The surface this nanobody covers is a helical face bordered by loops, where small and greasy side chains sit among charged ones. It belongs to AFR556Wp, a protein from Eremothecium, and the sequence shown may be just one domain of it.

Target: MLRNCLSRGVFVRRFGTPAPKVYQLEEIRRLVRQPAADKVLVDVREPAELRECKLPNAINLPLKTYPAALSLSEEEFKKVFGIDKPSPEKELIFFCQAGVRAEAAQDLANSYGYEKTAVWPGSMKEWLAHGGGENV

Starting nanobody: EVQLQASGGGLVQAGGSLRLSCAASRSIESILFMGWYRQAPGKQRELVASINSDGITYYPDSVKGRFAISRDNAENTVYLQMNSLKPEDTAVYYCNTIFDDGRLFWGQGTQVTVSS

Computed backbone of the complex, before any changes:
Amino acid sequence: MLRNCLSRGVFVRRFGTPAPKVYQLEEIRRLVRQPAADKVLVDVREPAELRECKLPNAINLPLKTYPAALSLSEEEFKKVFGIDKPSPEKELIFFCQAGVRAEAAQDLANSYGYEKTAVWPGSMKEWLAHGGGENV
Amino acid sequence: EVQLQASGGGLVQAGGSLRLSCAASRSIESILFMGWYRQAPGKQRELVASINSDGITYYPDSVKGRFAISRDNAENTVYLQMNSLKPEDTAVYYCNTIFDDGRLFWGQGTQVTVSS
Repeated sequence: MLRNCLSRGVFVRRFGTPAPKVYQLEEIRRLVRQPAADKVLVDVREPAELRECKLPNAINLPLKTYPAALSLSEEEFKKVFGIDKPSPEKELIFFCQAGVRAEAAQDLANSYGYEKTAVWPGSMKEWLAHGGGENV
Repeated sequence: EVQLQASGGGLVQAGGSLRLSCAASRSIESILFMGWYRQAPGKQRELVASINSDGITYYPDSVKGRFAISRDNAENTVYLQMNSLKPEDTAVYYCNTIFDDGRLFWGQGTQVTVSS
């Protein structure tokens, strides 16, 4: 059995973090066309990145500016973001530009008590490469 | 790979202080975020302090005014100063960081026990 120091993150133990559910582009397109009351699309890009293109009905929780957004009380969250804090019973689907920040955001959400979480790894890069919402 | 080592926990009387350290195996000058969390038995993990790349800090009301986060880039270490400790602060304390490429890493926990 090979016992090298090749293990990435072996000395970093993650507690209570399940493997994230993954959404594909077509599933995202369906949610954009027909929003579901039990699902929230979460764009974790910074506000400047949204000026050119954003998904309709996604909330913006910028990872750099507000990495602890989901740890805020409901009252604090509403003051900062102007919307109600998502219920822990809803599924949060994280995306960004290229997927990496989305994975971090999903992991952080789990640490704040959100167990129904998913990522869209393709994110806006994939959205834009495939015509965005065209032919919706 | 990045390794984080949280240390400095122990037993302390109510009203006392502890300083926790989170040492990174690489430079922390390029972090977007570092956070301290705690988890008591049977409870969810909760954020107790964070600091971003601009030095802006956040604390929940339960610890605001008692806890202070700081960073030492030369030592690749982030500290949590915990003052006026209460029995309800008893928990395993964890640190994490997000680097500028967006990847998240967690450290192992350190036990803090506050006796009445």

All structures and binding effects here come from computer prediction, with nothing measured at the bench. Numbering runs sequentially along each chain instead of following an antibody scheme.

At the outset, the binder's CDR1 rests L32 on the target's K64 and F33 on its P67. From CDR3, I98 and L104 cover the target's A104 and L108, while framework residues Y37, L47, Y94 and W106 extend the footprint. Every mutation is made in the binder and judged against the incumbent, the best design so far, beginning with the starting sequence.

Under L32D+N96V, predicted affinity drops sharply. The binder's L32 lay against the target's K64 and its N96 grazed the target's L108, but the variant has no reliable docked position. An aspartate might seem a natural partner for lysine, yet it gives up a greasy surface that can lie along the lysine's carbon chain. Either mutation could be responsible.

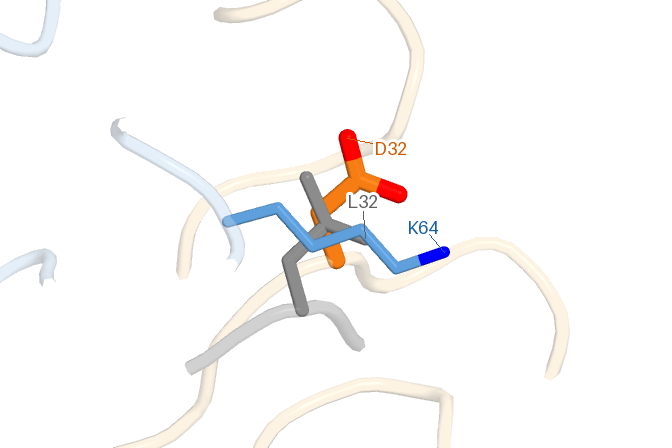
L32D beside the target's K64, with the old side chain in gray, the new one in orange and target residues in blue. Only one of the repeated predictions is pictured each time, with dashes for its possible hydrogen bonds; the text counts only contacts that most of the models share.

For S53G+I98L+L104I, the computed consequence is a large loss of binding. The binder's S53 only brushed the target's K64, whereas I98 sat against the target's L63, A104 and L108, and L104 against its A104, D107 and L108. The new complex is too uncertain to read. Both CDR3 swaps preserve size and greasiness but move a branch point, which can matter in a close fit.

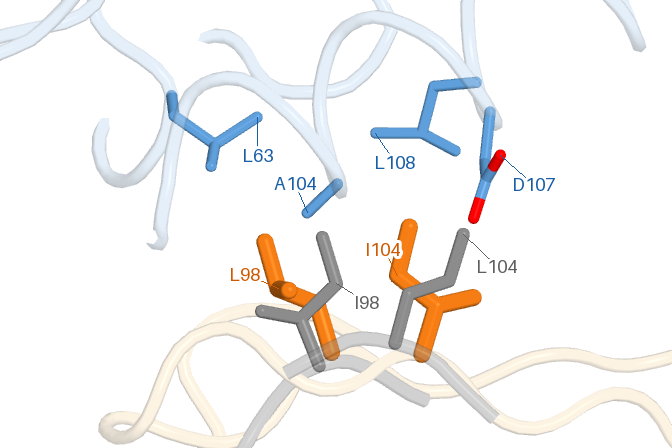
L104I and I98L with the target's L63, A104, D107 and L108.

R103G is predicted to be strongly detrimental to binding. The arginine made only glancing contact with the target's V100, too little to explain why the variant fails to settle into place. Glycine may leave CDR3 too floppy.

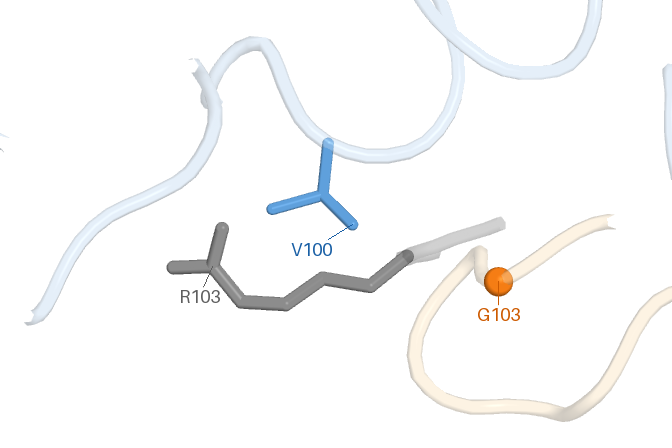
R103G next to the target's V100.

Following G102V, modelled binding is reduced. The glycine skimmed the target's V100, R101 and A104, and with valine the placement becomes doubtful. A branched side chain may crowd this spot or resist the backbone shape the loop needs.

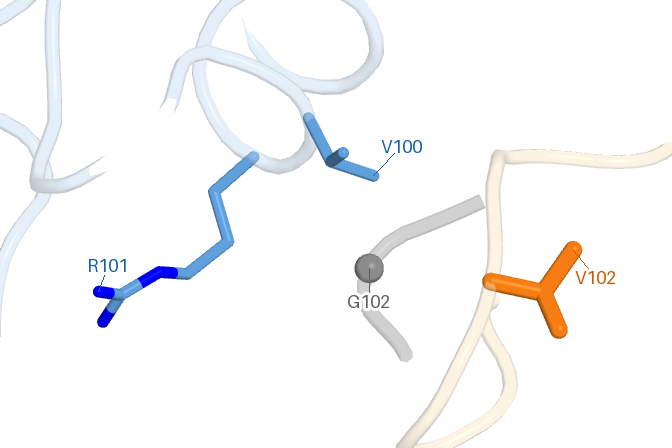
G102V near the target's V100 and R101, with the variant overlaid on the incumbent's pose.

With L104I alone, binding is expected to fall far below the incumbent's. Leucine's fit against the target's A104, D107 and L108 gives way to no dependable arrangement. Isoleucine has the same atoms but branches closer to the backbone, so shape seems to matter here. This mutation could by itself account for the earlier triple's result.

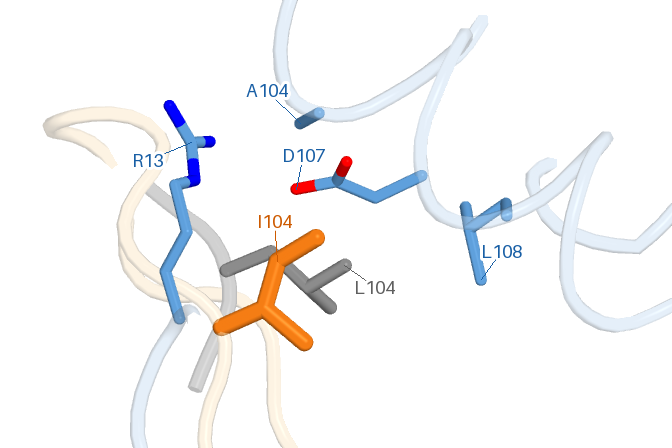
L104I with the target's R13, A104, D107 and L108.

Under Y58L+R103S, computed affinity falls steeply. Both binder residues were peripheral, Y58 near the target's S71 and L72 and R103 near its V100, and the variant docks unconvincingly. Losing the arginine is a suspect, given R103G, but the two mutations are not separated here.

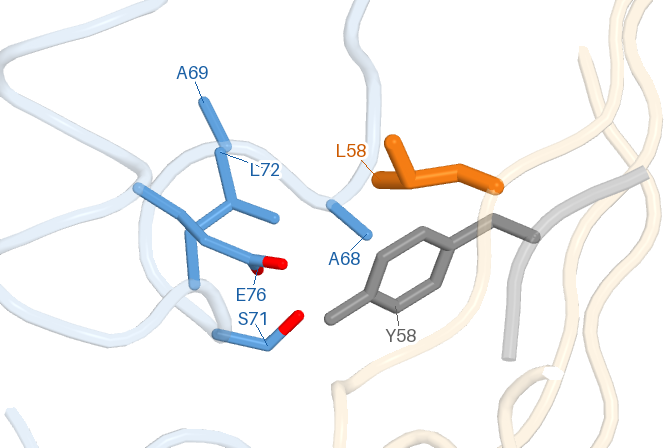
Y58L alongside the target's A68, A69, S71, L72 and E76.

L32V+G102S makes essentially no difference to predicted complex formation. The binder shifts, with valine still against the target's K64 and serine now resting on its V100 and R101. In this pairing, a smaller greasy residue at 32 and a small polar one at 102 appear tolerable. The added contact brings no advantage, so the incumbent stays.

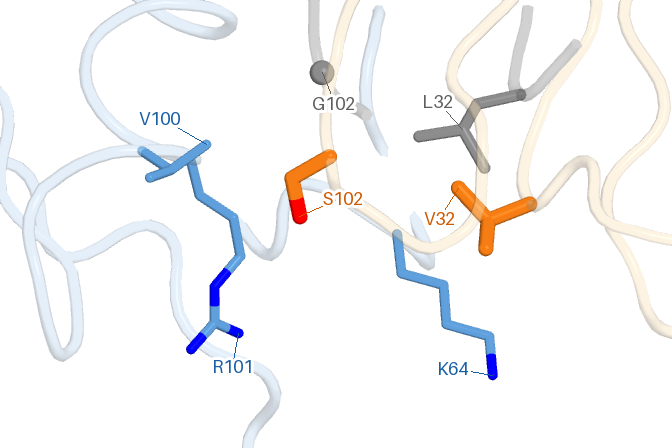
G102S and L32V with the target's K64, V100 and R101.

For binding to the target, F33Y is modelled as detrimental. Phenylalanine lay on the target's P67, a familiar pairing of an aromatic face with a proline ring. Tyrosine adds only a hydroxyl, yet leaves the docking uncertain. Perhaps that group finds no good partner in the incumbent's present orientation.

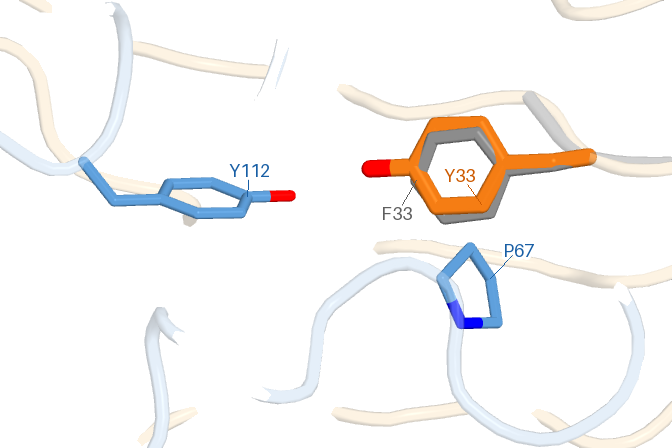
F33Y near the target's P67 and Y112, with the variant superimposed on the incumbent's pose.

Following L104M, predicted binding is greatly reduced. Methionine is greasy but unbranched and flexible, and no trustworthy complex emerges to replace leucine's contacts with the target's A104, D107 and L108. Hydrophobicity alone does not seem to be enough.

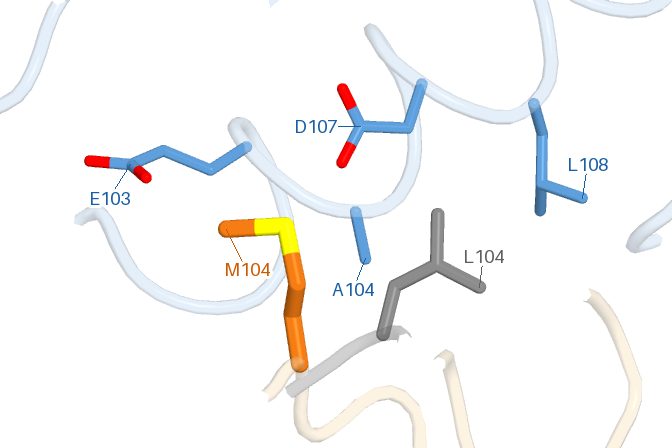
L104M with the target's E103, A104, D107 and L108.

With Y58R+N96F+L104V, binding is expected to decrease greatly from the incumbent's level. The mutations alter light contacts with the target's S71, L72 and L108, along with leucine's snug seat on the helix, and the variant's position is unresolved. Valine is shorter than leucine and branches like isoleucine, making it a plausible culprit, though the bulky phenylalanine or the new charge may contribute.

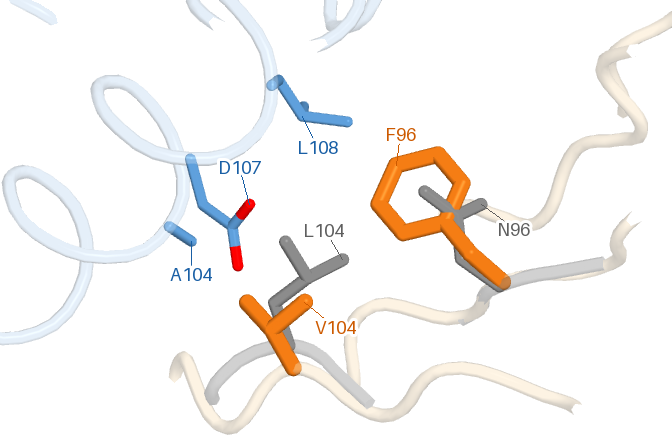
L104V and N96F by the target's A104, D107 and L108, with the variant laid over the incumbent's pose.

Under F33L+Y58M, predicted affinity moves downward. The binder loses the aromatic ring on the target's P67 and the one skirting its S71 and L72, and no clear binding mode results. Leucine may cover proline less well than a flat ring does, but this pair cannot establish that.

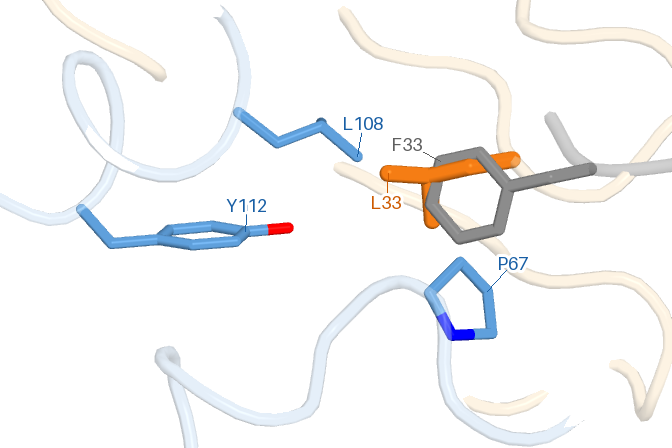
F33L with the target's P67, L108 and Y112.

The computed consequence of N96L is a heavy loss of binding. The asparagine only just reached the target's L108, so a leucine might have made a greasy contact there, but the complex becomes ill-defined. Every variant with a hydrophobic residue at 96 has fared badly, which suggests that asparagine's polarity helps organize the base of CDR3.

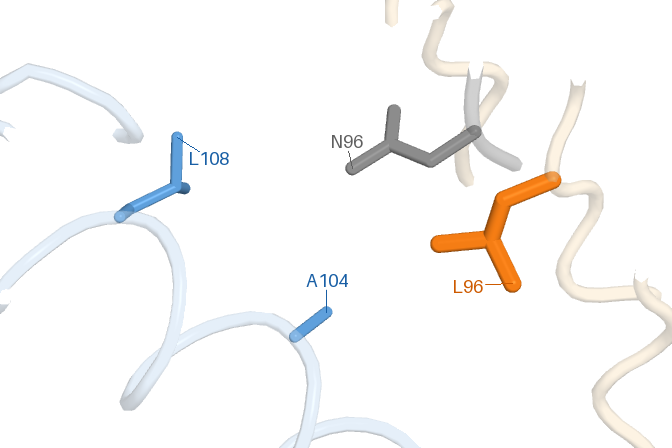
N96L near the target's A104 and L108.

N52E+Y58K+I98L is predicted to be strongly beneficial, and the variant becomes the incumbent. The binder shifts on the target. Its residue 52, which had grazed the target's K64, now lies against P67, while K58 has no lasting contact. L98 keeps the target's L63 but lets go of A104 and L108, and the binder's F33 picks up the target's A68.

The new seating may matter more than any one contact, and no single mutation can take the credit. I98L also appeared in a losing variant, but there it came with L104I.

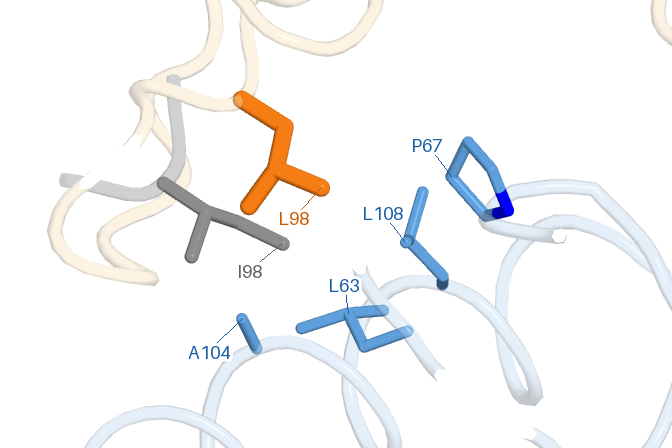
I98L with the target's L63, P67, A104 and L108.

Following L104K, modelled binding is far weaker. Even after the shift, the binder's leucine sits on the target's A104, D107 and L108, and lysine yields no credible docking. A salt bridge to D107 is conceivable, but placing a charge against the neighboring nonpolar side chains probably costs more than it could return.

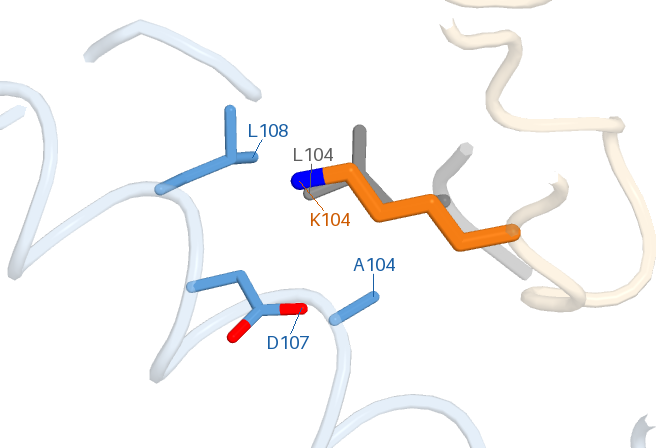
L104K with the target's A104, D107 and L108.

With M34S, binding is expected to increase over the incumbent's, and the mutation is carried forward. Neither methionine nor serine makes steady contact with the target, and the binder's Y37 actually loses a contact with the target's Y112. The contacts do not explain this gain. Position 34 usually points into a nanobody's core, so an indirect effect on CDR1 is possible.

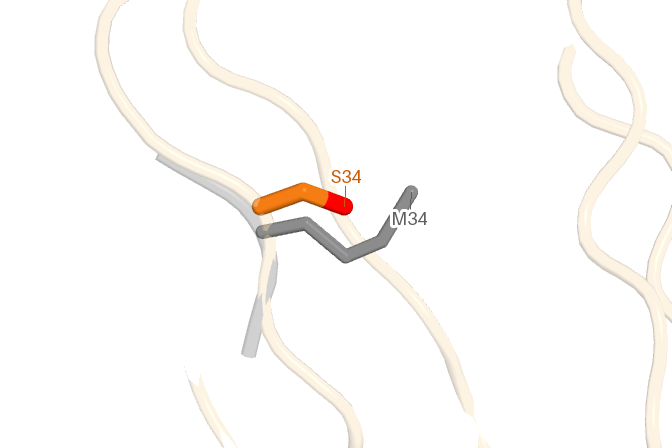
M34S, with no target residue close enough to draw.

Under F33Y+I56S, predicted affinity moves upward, giving a new incumbent. The tyrosine keeps phenylalanine's contacts with the target's P67, A68 and L108, and now also leans on and hydrogen bonds to its Y112. The binder's Y37 gains a hydrogen bond to the target's S111, while residue 56 has no steady contact before or after.

F33Y was unfavorable in the starting design, so the intervening shift may have given its hydroxyl a usable partner. A contribution from I56S cannot be excluded.

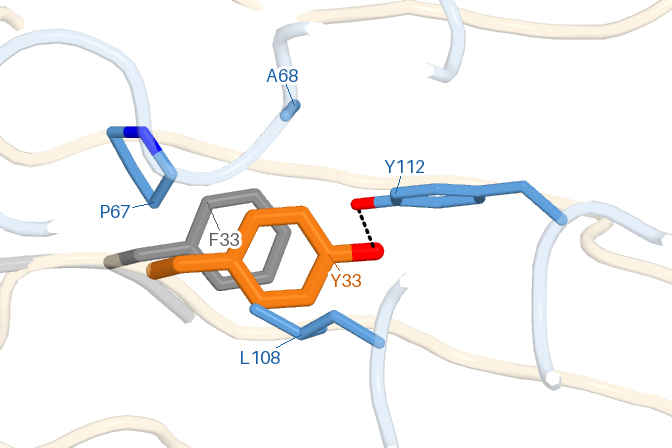
F33Y with the target's P67, A68, L108 and Y112.

For Y33W+G102E+R103Y, the computed consequence is a large loss of binding, so the incumbent stands. Tryptophan retains the hydrogen bond to the target's Y112 but loses its A68, and Y103 rests on the target's V100 as arginine did. E102 presses against the target's L63 and K64 and forms a salt bridge with its R101, but also approaches the like charge of its E46.

Elsewhere, the binder's L47 gains contact with the target's S111, but its L104 slips off the target's L108, and its W106 no longer nestles against the target's D107 and S111. Repulsion and looser helix packing plausibly outweigh the salt bridge, though blame cannot be assigned to one mutation.

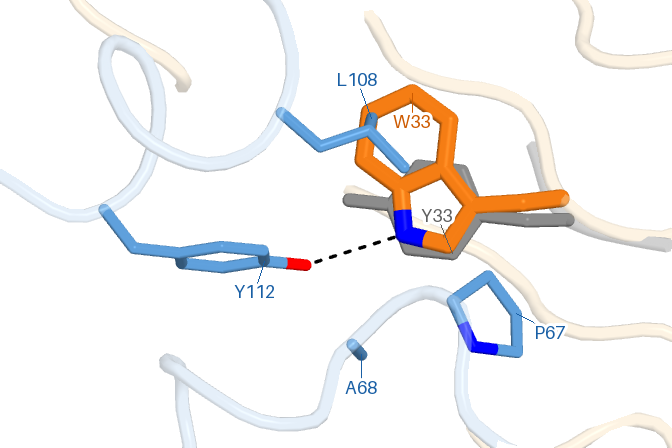
Y33W with the target's P67, A68, L108 and Y112.

The best design overall carries F33Y+M34S+N52E+I56S+Y58K+I98L. It is predicted to bind far better than the start, with a confidently modelled interface.

Final nanobody: EVQLQASGGGLVQAGGSLRLSCAASRSIESILYSGWYRQAPGKQRELVASIESDGSTKYPDSVKGRFAISRDNAENTVYLQMNSLKPEDTAVYYCNTLFDDGRLFWGQGTQVTVSS

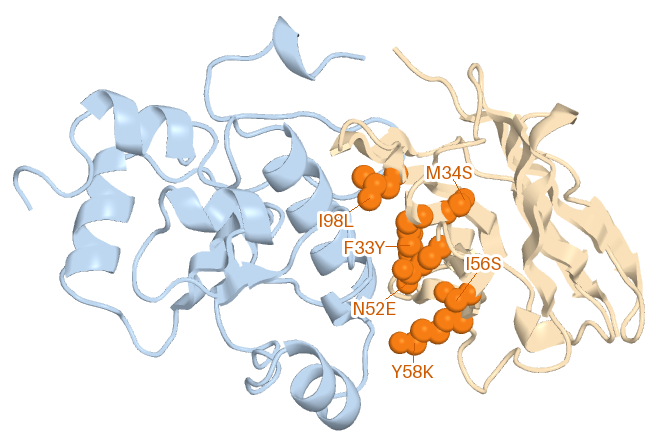
The whole final complex, with the target in pale blue, the binder in pale orange and side chains that differ from the start as orange spheres.

On this target, the predictions favor close nonpolar packing edged by hydrogen bonds. The binder's position 104 calls for leucine against the target's A104, D107 and L108, since isoleucine, methionine and lysine each fare much worse on their own. Position 33 suits an aromatic ring over the target's P67, A68 and L108, with tyrosine reaching the target's Y112 once the binder has shifted. The binder's L32 and L98 supply greasy contacts with the target's K64 and L63 respectively, and the backbone of its D100 hydrogen bonds to that same lysine.

The framework carries much of the rest. Its W106 lies across the target's F15, G16, D107 and S111 and hydrogen bonds to D107. The binder's Y37, Q44 and R45 hydrogen bond to the target's S111, E115 and F15 backbone respectively, and its Q108 rests on F15. None of these framework residues was varied, so their importance is inferred from the modelled structure.

In CDR3, the predictions also favor keeping asparagine at 96, a small residue at 102 and arginine at 103, beside the target's V100. They argue against hydrophobic replacements at 96, and against adding a charge simply because an opposite one lies nearby, especially where it displaces a well-fitted leucine or approaches the target's E46 with the same sign.